Biochemist: The target is an acylphosphatase, a small enzyme that hydrolyses acyl phosphates, from a Flavobacteriales bacterium. The binder is a nanobody.

Target: MKKYPKQLNIRIFGKVQGVWFRKSVKEQALRIGITGIVMNEPDGSVFIVAKGTEAQLDEFISYCSKGPELAEVKNIHIEEEEVKSFDGFQIIRD

Starting binder: QVQLQESGGGSVQAGGSLTLSCAASGYAKRRYGMGWFRQAPGKENEGVAAISIFGSFTTYADSVKGRFTISRDNAKDTVYLRMNSLKPEDTAIYYCASGWTRINNPGGPKYWGQGTQVTVSS

The predicted pose of the binder on its target:
Amino acid sequence: MKKYPKQLNIRIFGKVQGVWFRKSVKEQALRIGITGIVMNEPDGSVFIVAKGTEAQLDEFISYCSKGPELAEVKNIHIEEEEVKSFDGFQIIRD
Amino acid sequence: QVQLQESGGGSVQAGGSLTLSCAASGYAKRRYGMGWFRQAPGKENEGVAAISIFGSFTTYADSVKGRFTISRDNAKDTVYLRMNSLKPEDTAIYYCASGWTRINNPGGPKYWGQGTQVTVSS
């Protein structure tokens, strides 16, 4: 029985820009089945909107807490929000 | 403001069981993993068990694997630690913790409860 999808808005702080974080996040999201977006923020953080089942989101957050090898994740802020529709998982630039 | 309140501590003889509870409040839209840490007299604080935001993953210290079970009730923001086959070495103050996504997150727990004493006599 499938569970209803949920949406998490995730903000990641630390040494997280310029270290291939967005590319790695997209690869993991596609592997797990997460839809949504990832983008760099002007304050140096990475912002992610992630939609998936509870199990998919648990797995995705576990990855985001570590990040790729060159990243240093210092803090993560996660909020549950109303579910939206997404076309796959996209890196948003600009 | 996030608040964590432990309950269920007490004294038991070796081989006995206890279940600890931790009620969380003040999360609003925020979502966190939760877990238990303990500190025995004269020792450093150590992670005991952790559970993911939605409960899909659990982790345990090697010293408690097979004896302790962490679970959560997502509807009530409550986490439980069922402790079976207790040993004198399990004697410690047990703390509920939250504000993280897994037990080994470099940032560690952001929020801590006040602690509940567990005493296991021989």

Where is the site?

Structural biologist: It spans a target helix, Glu54 to Lys66, and neighbouring strands, chiefly Val73 to Glu80. Numbering is sequential along each chain, not by an antibody scheme. All structures and changes in binding are computed, not measured. Every mutation is in the binder and is compared with the template, the best design so far.

Biochemist: Take lysine 29 to phenylalanine, in CDR1. The lysine lies against target Glu79, shares a backbone hydrogen bond with Glu80 and forms a salt bridge with Glu81. Does this design retain, exceed or fall short of the template's binding?

Structural biologist: It is predicted to fall far short, with no reliable placement on the target. An uncharged ring probably suits this acidic stretch poorly.

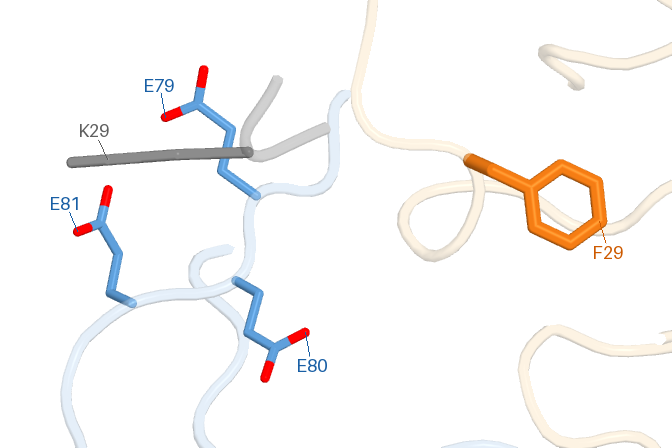
Lysine 29 to phenylalanine near target Glu79, Glu80 and Glu81, with the old side chain gray, the new one orange and the target blue. These views use one predicted model apiece and draw its polar contacts as dashes; the text goes by what most predictions agree on, which may be fewer bonds.

Biochemist: Next come serine 52 to tyrosine, serine 56 to tryptophan and arginine 102 to aspartate. Both CDR2 serines hydrogen-bond to target Asp58, while the arginine grazes Ser65 and Lys66. Is the binder less sticky?

Structural biologist: Yes, far less in the prediction, and its position is uncertain. Large rings may crowd Asp58, though the three effects cannot be separated.

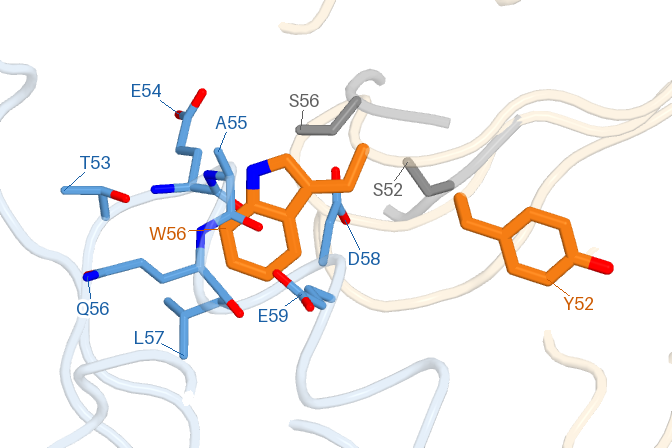
Serine 52 to tyrosine and serine 56 to tryptophan near target Asp58 and Glu59.

Biochemist: Do lysine 29 to arginine and isoleucine 53 to tryptophan destabilize the association? The lysine pairs with target Glu81; the isoleucine touches Ile61 and bonds to Asp58 through its backbone.

Structural biologist: Yes, the modelled association is much less stable, with no convincing arrangement. Arginine keeps the charge, so I suspect the tryptophan's bulk.

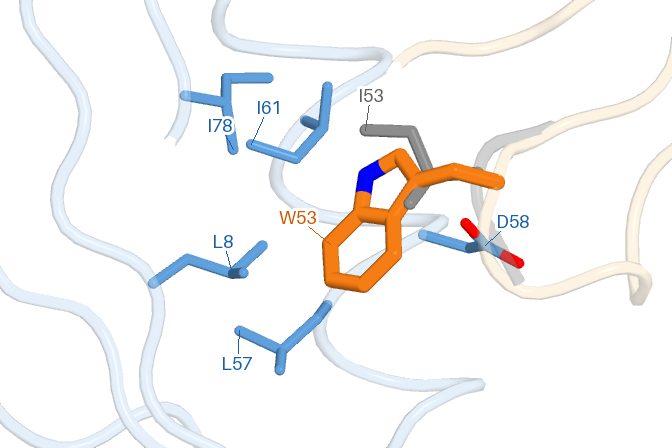
Isoleucine 53 to tryptophan near target Asp58, Ile61 and Ile78.

Biochemist: Ile103, in CDR3, has no lasting target contact. After isoleucine 103 to leucine, does the binder attach better?

Structural biologist: Yes, it is predicted to, and this becomes the template. Leucine makes no lasting contact either, so the contacts leave the gain unexplained.

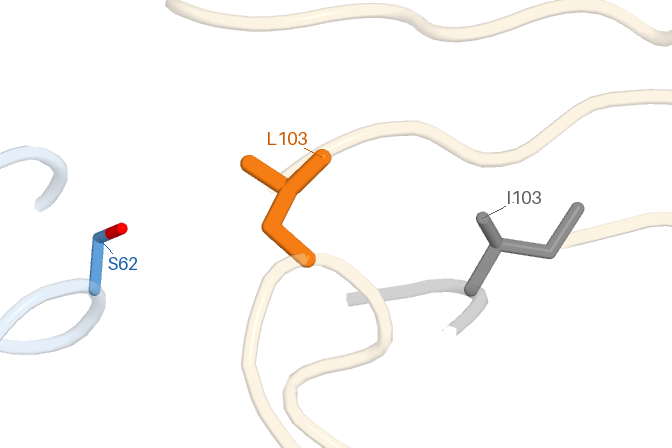
Isoleucine 103 to leucine near target Ser62.

Biochemist: Binder Phe54 nestles against target Lys6, Leu8, Glu54, Leu57 and Asp58. How does binding compare after phenylalanine 54 to leucine?

Structural biologist: Computed binding falls far short, and no dependable complex emerges. Leucine is hydrophobic too, but probably cannot fill this spot between helix and strand as the ring does.

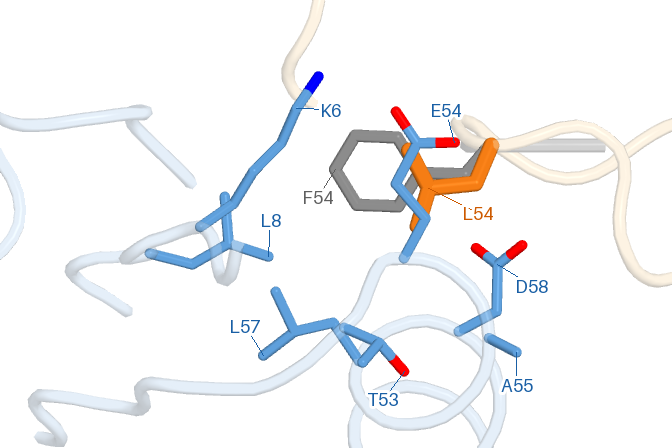
Phenylalanine 54 to leucine near target Lys6, Leu8 and Leu57.

Biochemist: Consider glycine 33 to isoleucine with glycine 108 to leucine. Neither glycine consistently touches the target. Does stickiness drop?

Structural biologist: No, the binder is predicted to be stickier, and both mutations enter the template. Neither new residue makes steady contact, but binder Ile53 gains target Ile78, while binder Thr101 loses its hydrogen bond to Ser65. Replacing flexible glycines may steady the loops.

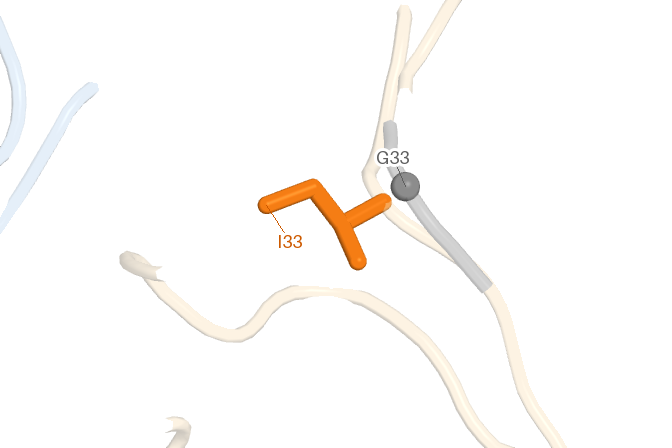
Glycine 33 to isoleucine, with no target residue close enough to draw.

Biochemist: What about glycine 55 to alanine with phenylalanine 57 to tyrosine? The glycine's backbone bonds to target Asp58, and the ring rests on Asp58 and Glu59. Is the association less stable?

Structural biologist: Yes, far less by computation, with no trustworthy placement. The loop may need glycine's backbone freedom to wrap Asp58, but the tyrosine could also be responsible.

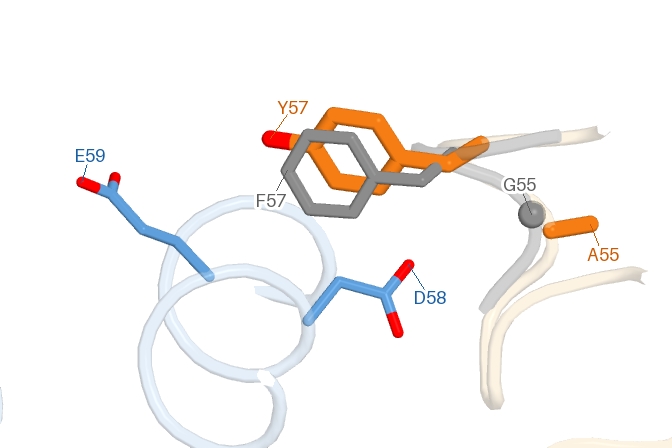
Glycine 55 to alanine and phenylalanine 57 to tyrosine near target Asp58 and Glu59.

Biochemist: Now arginine 31 to histidine, threonine 101 to asparagine and asparagine 104 to histidine. Arg31 forms a salt bridge with target Glu80 and a backbone bond with Ile78. Thr101 touches target Ser65 and Ile76, and Asn104 has no regular partner. Is attachment better?

Structural biologist: No, predicted attachment is much poorer. Asn101 hydrogen-bonds to target Lys74, Asn75 and Ile76, and His104 meets Lys66. However, His31 disengages and binder Lys29 loses Glu80 and Glu81, which probably outweighs those gains.

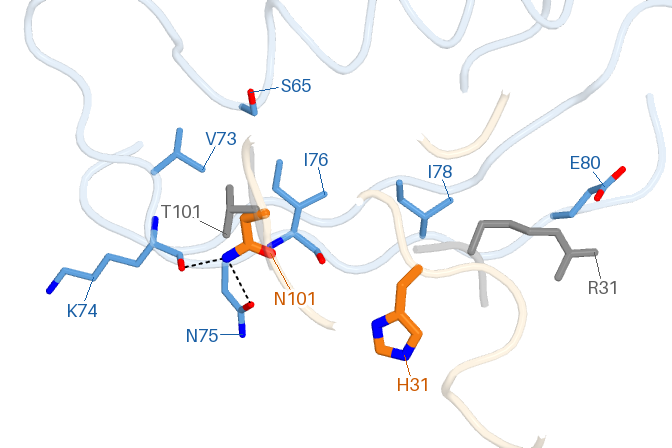
Arginine 31 to histidine and threonine 101 to asparagine near target Asn75, Ile78 and Glu80.

Biochemist: With arginine 31 to leucine alone, replacing that same partner of target Ile78 and Glu80, is binding retained?

Structural biologist: It is expected to fall far short. Leu31 makes no steady contact and CDR1 slips: binder Arg30 takes over the backbone bond with Ile78, and Lys29 leaves Glu80 and Glu81 for His77. The arginine seems to help align the loop along the strand.

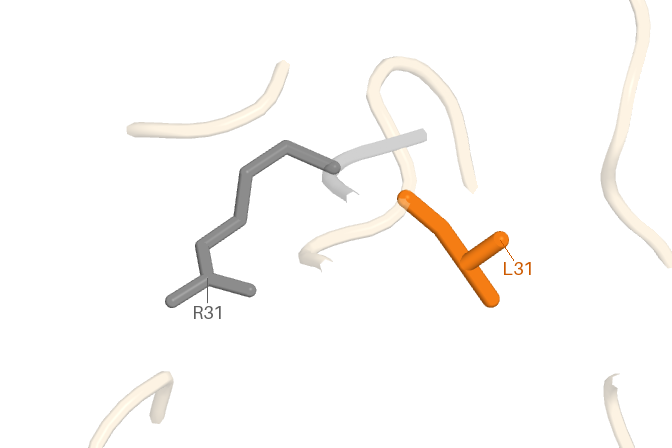
Arginine 31 to leucine, with no target residue near enough to show.

Biochemist: Try isoleucine 53 to valine with phenylalanine 54 to alanine. The isoleucine touches target Ile78, and the ring sits against Leu8 and Leu57. Is the binder less sticky?

Structural biologist: Yes, much less in the model, which finds no clear way to seat it. Shrinking both side chains probably leaves the hydrophobic patch underfilled.

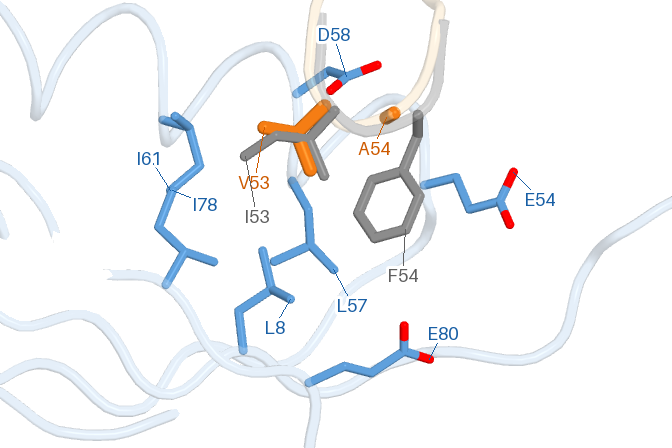
Isoleucine 53 to valine and phenylalanine 54 to alanine near target Leu8, Leu57 and Ile78.

Biochemist: Next are phenylalanine 57 to isoleucine, tryptophan 100 to asparagine and lysine 110 to aspartate. The phenylalanine lies on target Asp58 and Glu59; the other two lack steady contacts. Does stability fall?

Structural biologist: No, predicted stability rises, and all three join the template. Ile57 keeps Asp58. Asn100 hydrogen-bonds to the backbone of target Ser65 and Lys74 and touches Ile76, while Asp110 bonds to Asn75. Binder Ile33 also reaches Ile61, though Arg30 loses His77. The new CDR3 hydrogen bonds plausibly help, but no mutation earns the credit alone.

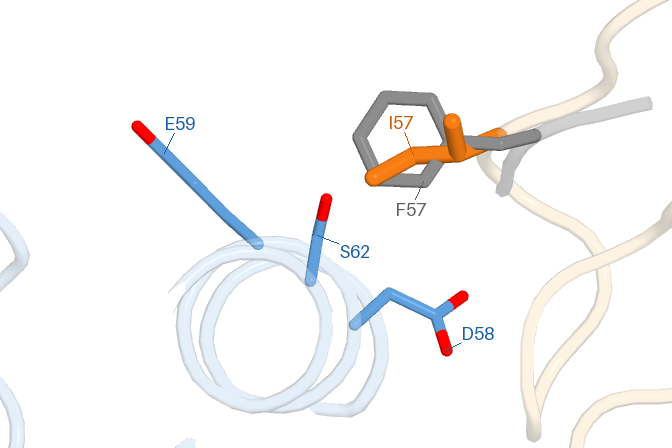
Phenylalanine 57 to isoleucine near target Asp58, Glu59 and Ser62.

Biochemist: Lys29 and Arg31 pair with target Glu81 and Glu80. Do lysine 29 to phenylalanine and arginine 31 to leucine together improve attachment?

Structural biologist: No, modelled attachment is poorer. Phe29 disengages, Leu31 rests on target Ile78 and Glu79, and binder Ile33 and Ile53 lose Ile61 and Ile78 respectively. Binder Arg30 picks up Glu80, perhaps partly offsetting the lost salt bridges.

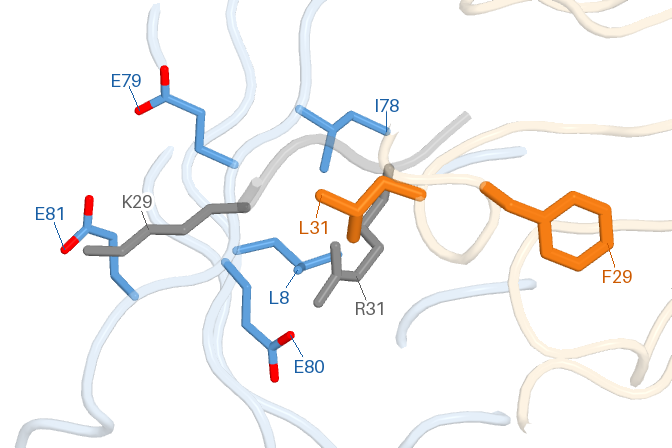
Lysine 29 to phenylalanine and arginine 31 to leucine near target Ile78 through Glu81.

Biochemist: Ser52 touches and hydrogen-bonds to target Asp58. Where does serine 52 to isoleucine leave binding?

Structural biologist: Far short of the template's, the prediction says, with no credible placement. Like tyrosine earlier, isoleucine is probably too bulky here, and it has no hydroxyl to offer the carboxylate.

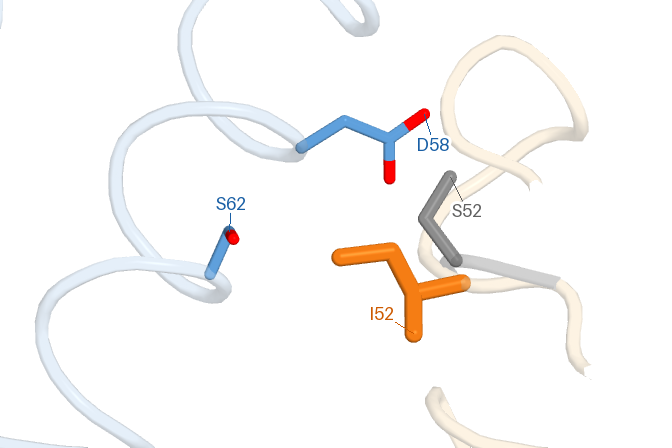
Serine 52 to isoleucine near target Asp58 and Ser62.

Biochemist: Combine lysine 29 to phenylalanine, arginine 31 to leucine and isoleucine 53 to valine. The original residues contact target Glu81, Glu80, and both Ile61 and Ile78, respectively. Does stickiness decline?

Structural biologist: Yes, sharply in the prediction. Phe29 is again unengaged, Leu31 lies along target Ile78 to Glu80, and Val53 keeps Asp58 and Ile61 but misses Ile78. The drop exceeds that of the first two mutations together, suggesting isoleucine's extra carbon matters.

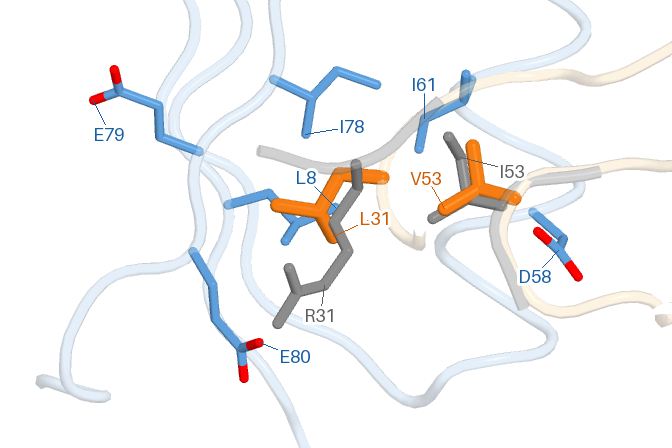
Arginine 31 to leucine and isoleucine 53 to valine near target Ile61, Ile78 and Glu80.

Biochemist: Arg30 only brushes target Ile78 and Glu79, while Arg31 holds Ile78 and Glu80. Do arginine 30 to lysine and arginine 31 to leucine destabilize the complex?

Structural biologist: Yes, it is computed to be less stable. Lys30 touches Glu79, and Leu31 keeps the backbone bond with Ile78, but the Glu80 salt bridge is gone, the likeliest cost. Binder Ile33 also loses Ile61, and Asn100 loses Lys74.

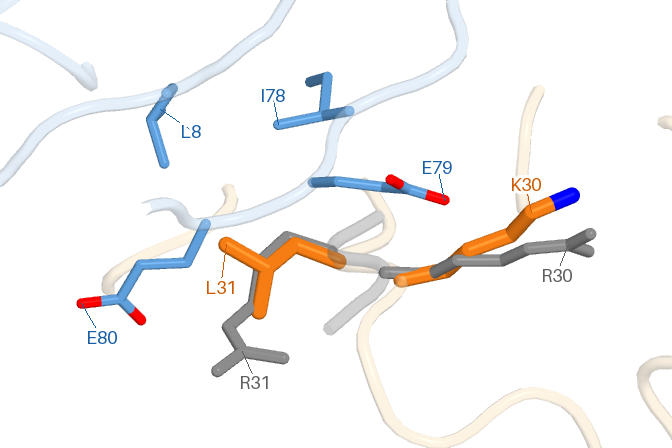
Arginine 30 to lysine and arginine 31 to leucine near target Ile78, Glu79 and Glu80.

Biochemist: Does lysine 29 to arginine alone, at the contact with target Glu80 and Glu81, make the binder attach better?

Structural biologist: No, predicted attachment is about as before, so the template keeps lysine. Arginine preserves both contacts and adds a salt bridge with Glu79, without clear benefit. Either positive residue seems to serve, which supports blaming Trp53 earlier.

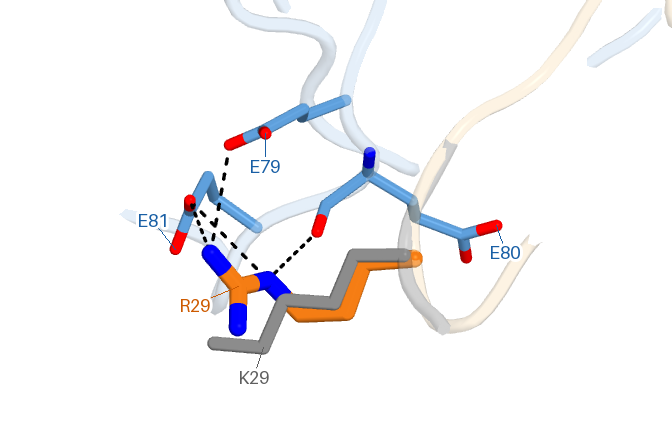
Lysine 29 to arginine near target Glu79, Glu80 and Glu81.

Biochemist: Take lysine 29 to phenylalanine with arginine 30 to lysine. The lysine holds target Glu80 and Glu81; the arginine skims Ile78 and Glu79. Is binding matched?

Structural biologist: It is predicted to fall far short. Neither new residue keeps a steady contact, and binder Asn100 loses its bond to Lys74. Removing the charge at 29 again looks costly.

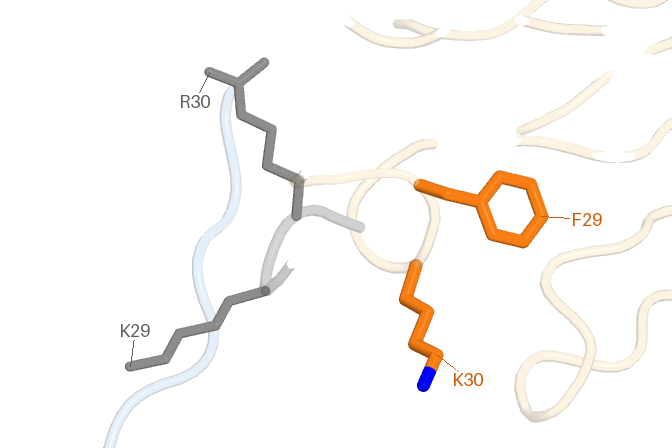
Lysine 29 to phenylalanine and arginine 30 to lysine, with no target residue within drawing range.

Biochemist: And phenylalanine 54 to lysine, replacing the ring against target Lys6, Leu8, Glu54, Leu57 and Asp58? Is the binder less sticky?

Structural biologist: Yes, far less by prediction, with no well-defined complex. Despite the nearby acids, this spot apparently favors a broad hydrophobic ring over a charged chain.

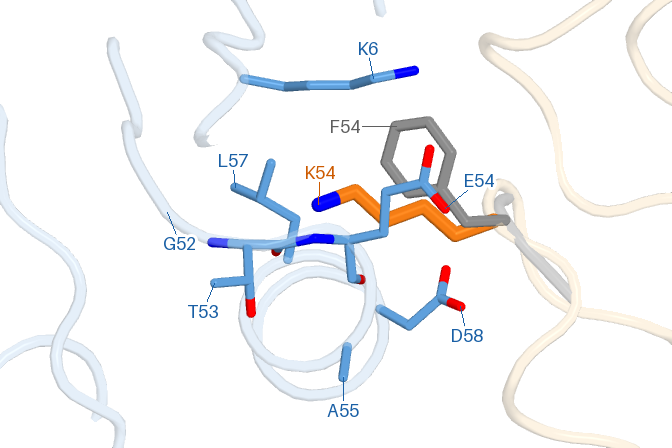
Phenylalanine 54 to lysine near target Lys6, Glu54, Leu57 and Asp58.

Biochemist: Which design is best overall?

Structural biologist: The one carrying Ile33, Ile57, Asn100, Leu103, Leu108 and Asp110. It is predicted to bind far better than the start, with a confidently modelled interface in which binder Leu108 also touches target Lys74.

Final binder: QVQLQESGGGSVQAGGSLTLSCAASGYAKRRYIMGWFRQAPGKENEGVAAISIFGSITTYADSVKGRFTISRDNAKDTVYLRMNSLKPEDTAIYYCASGNTRLNNPGLPDYWGQGTQVTVSS

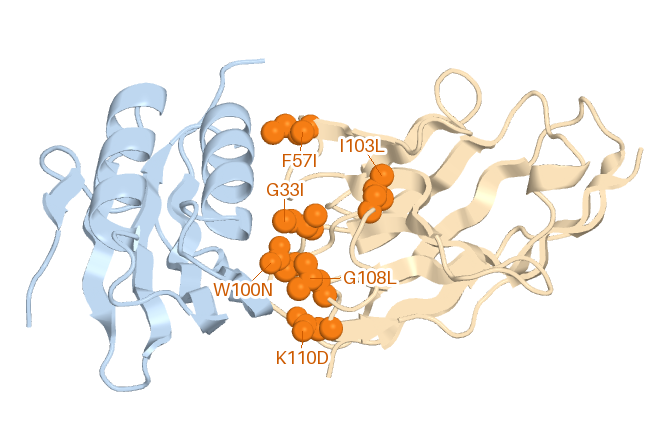
The final complex, with the target pale blue, the binder pale orange and side chains differing from the start as orange spheres.

Biochemist: What does this target want from a binder?

Structural biologist: In CDR1, the predictions favor lysine or arginine at 29 and arginine at 31, pairing with target Glu81 and Glu80 alongside backbone bonds to the strand. In CDR2, they favor Phe54 against target Leu8 and Leu57, Ile53 against Ile61 and Ile78, and small residues around Asp58, namely Ser52, Gly55 and Ser56, though the last two change only in combinations.

Gains come from outside that core, mostly in groups: hydrophobic residues at binder positions 33, 57, 103 and 108, and polar Asn100 and Asp110 bonding to the target's backbone and Asn75. The predictions argue against removing the positive charges at 29 and 31, resizing Ile53, replacing the ring at 54 or crowding target Asp58.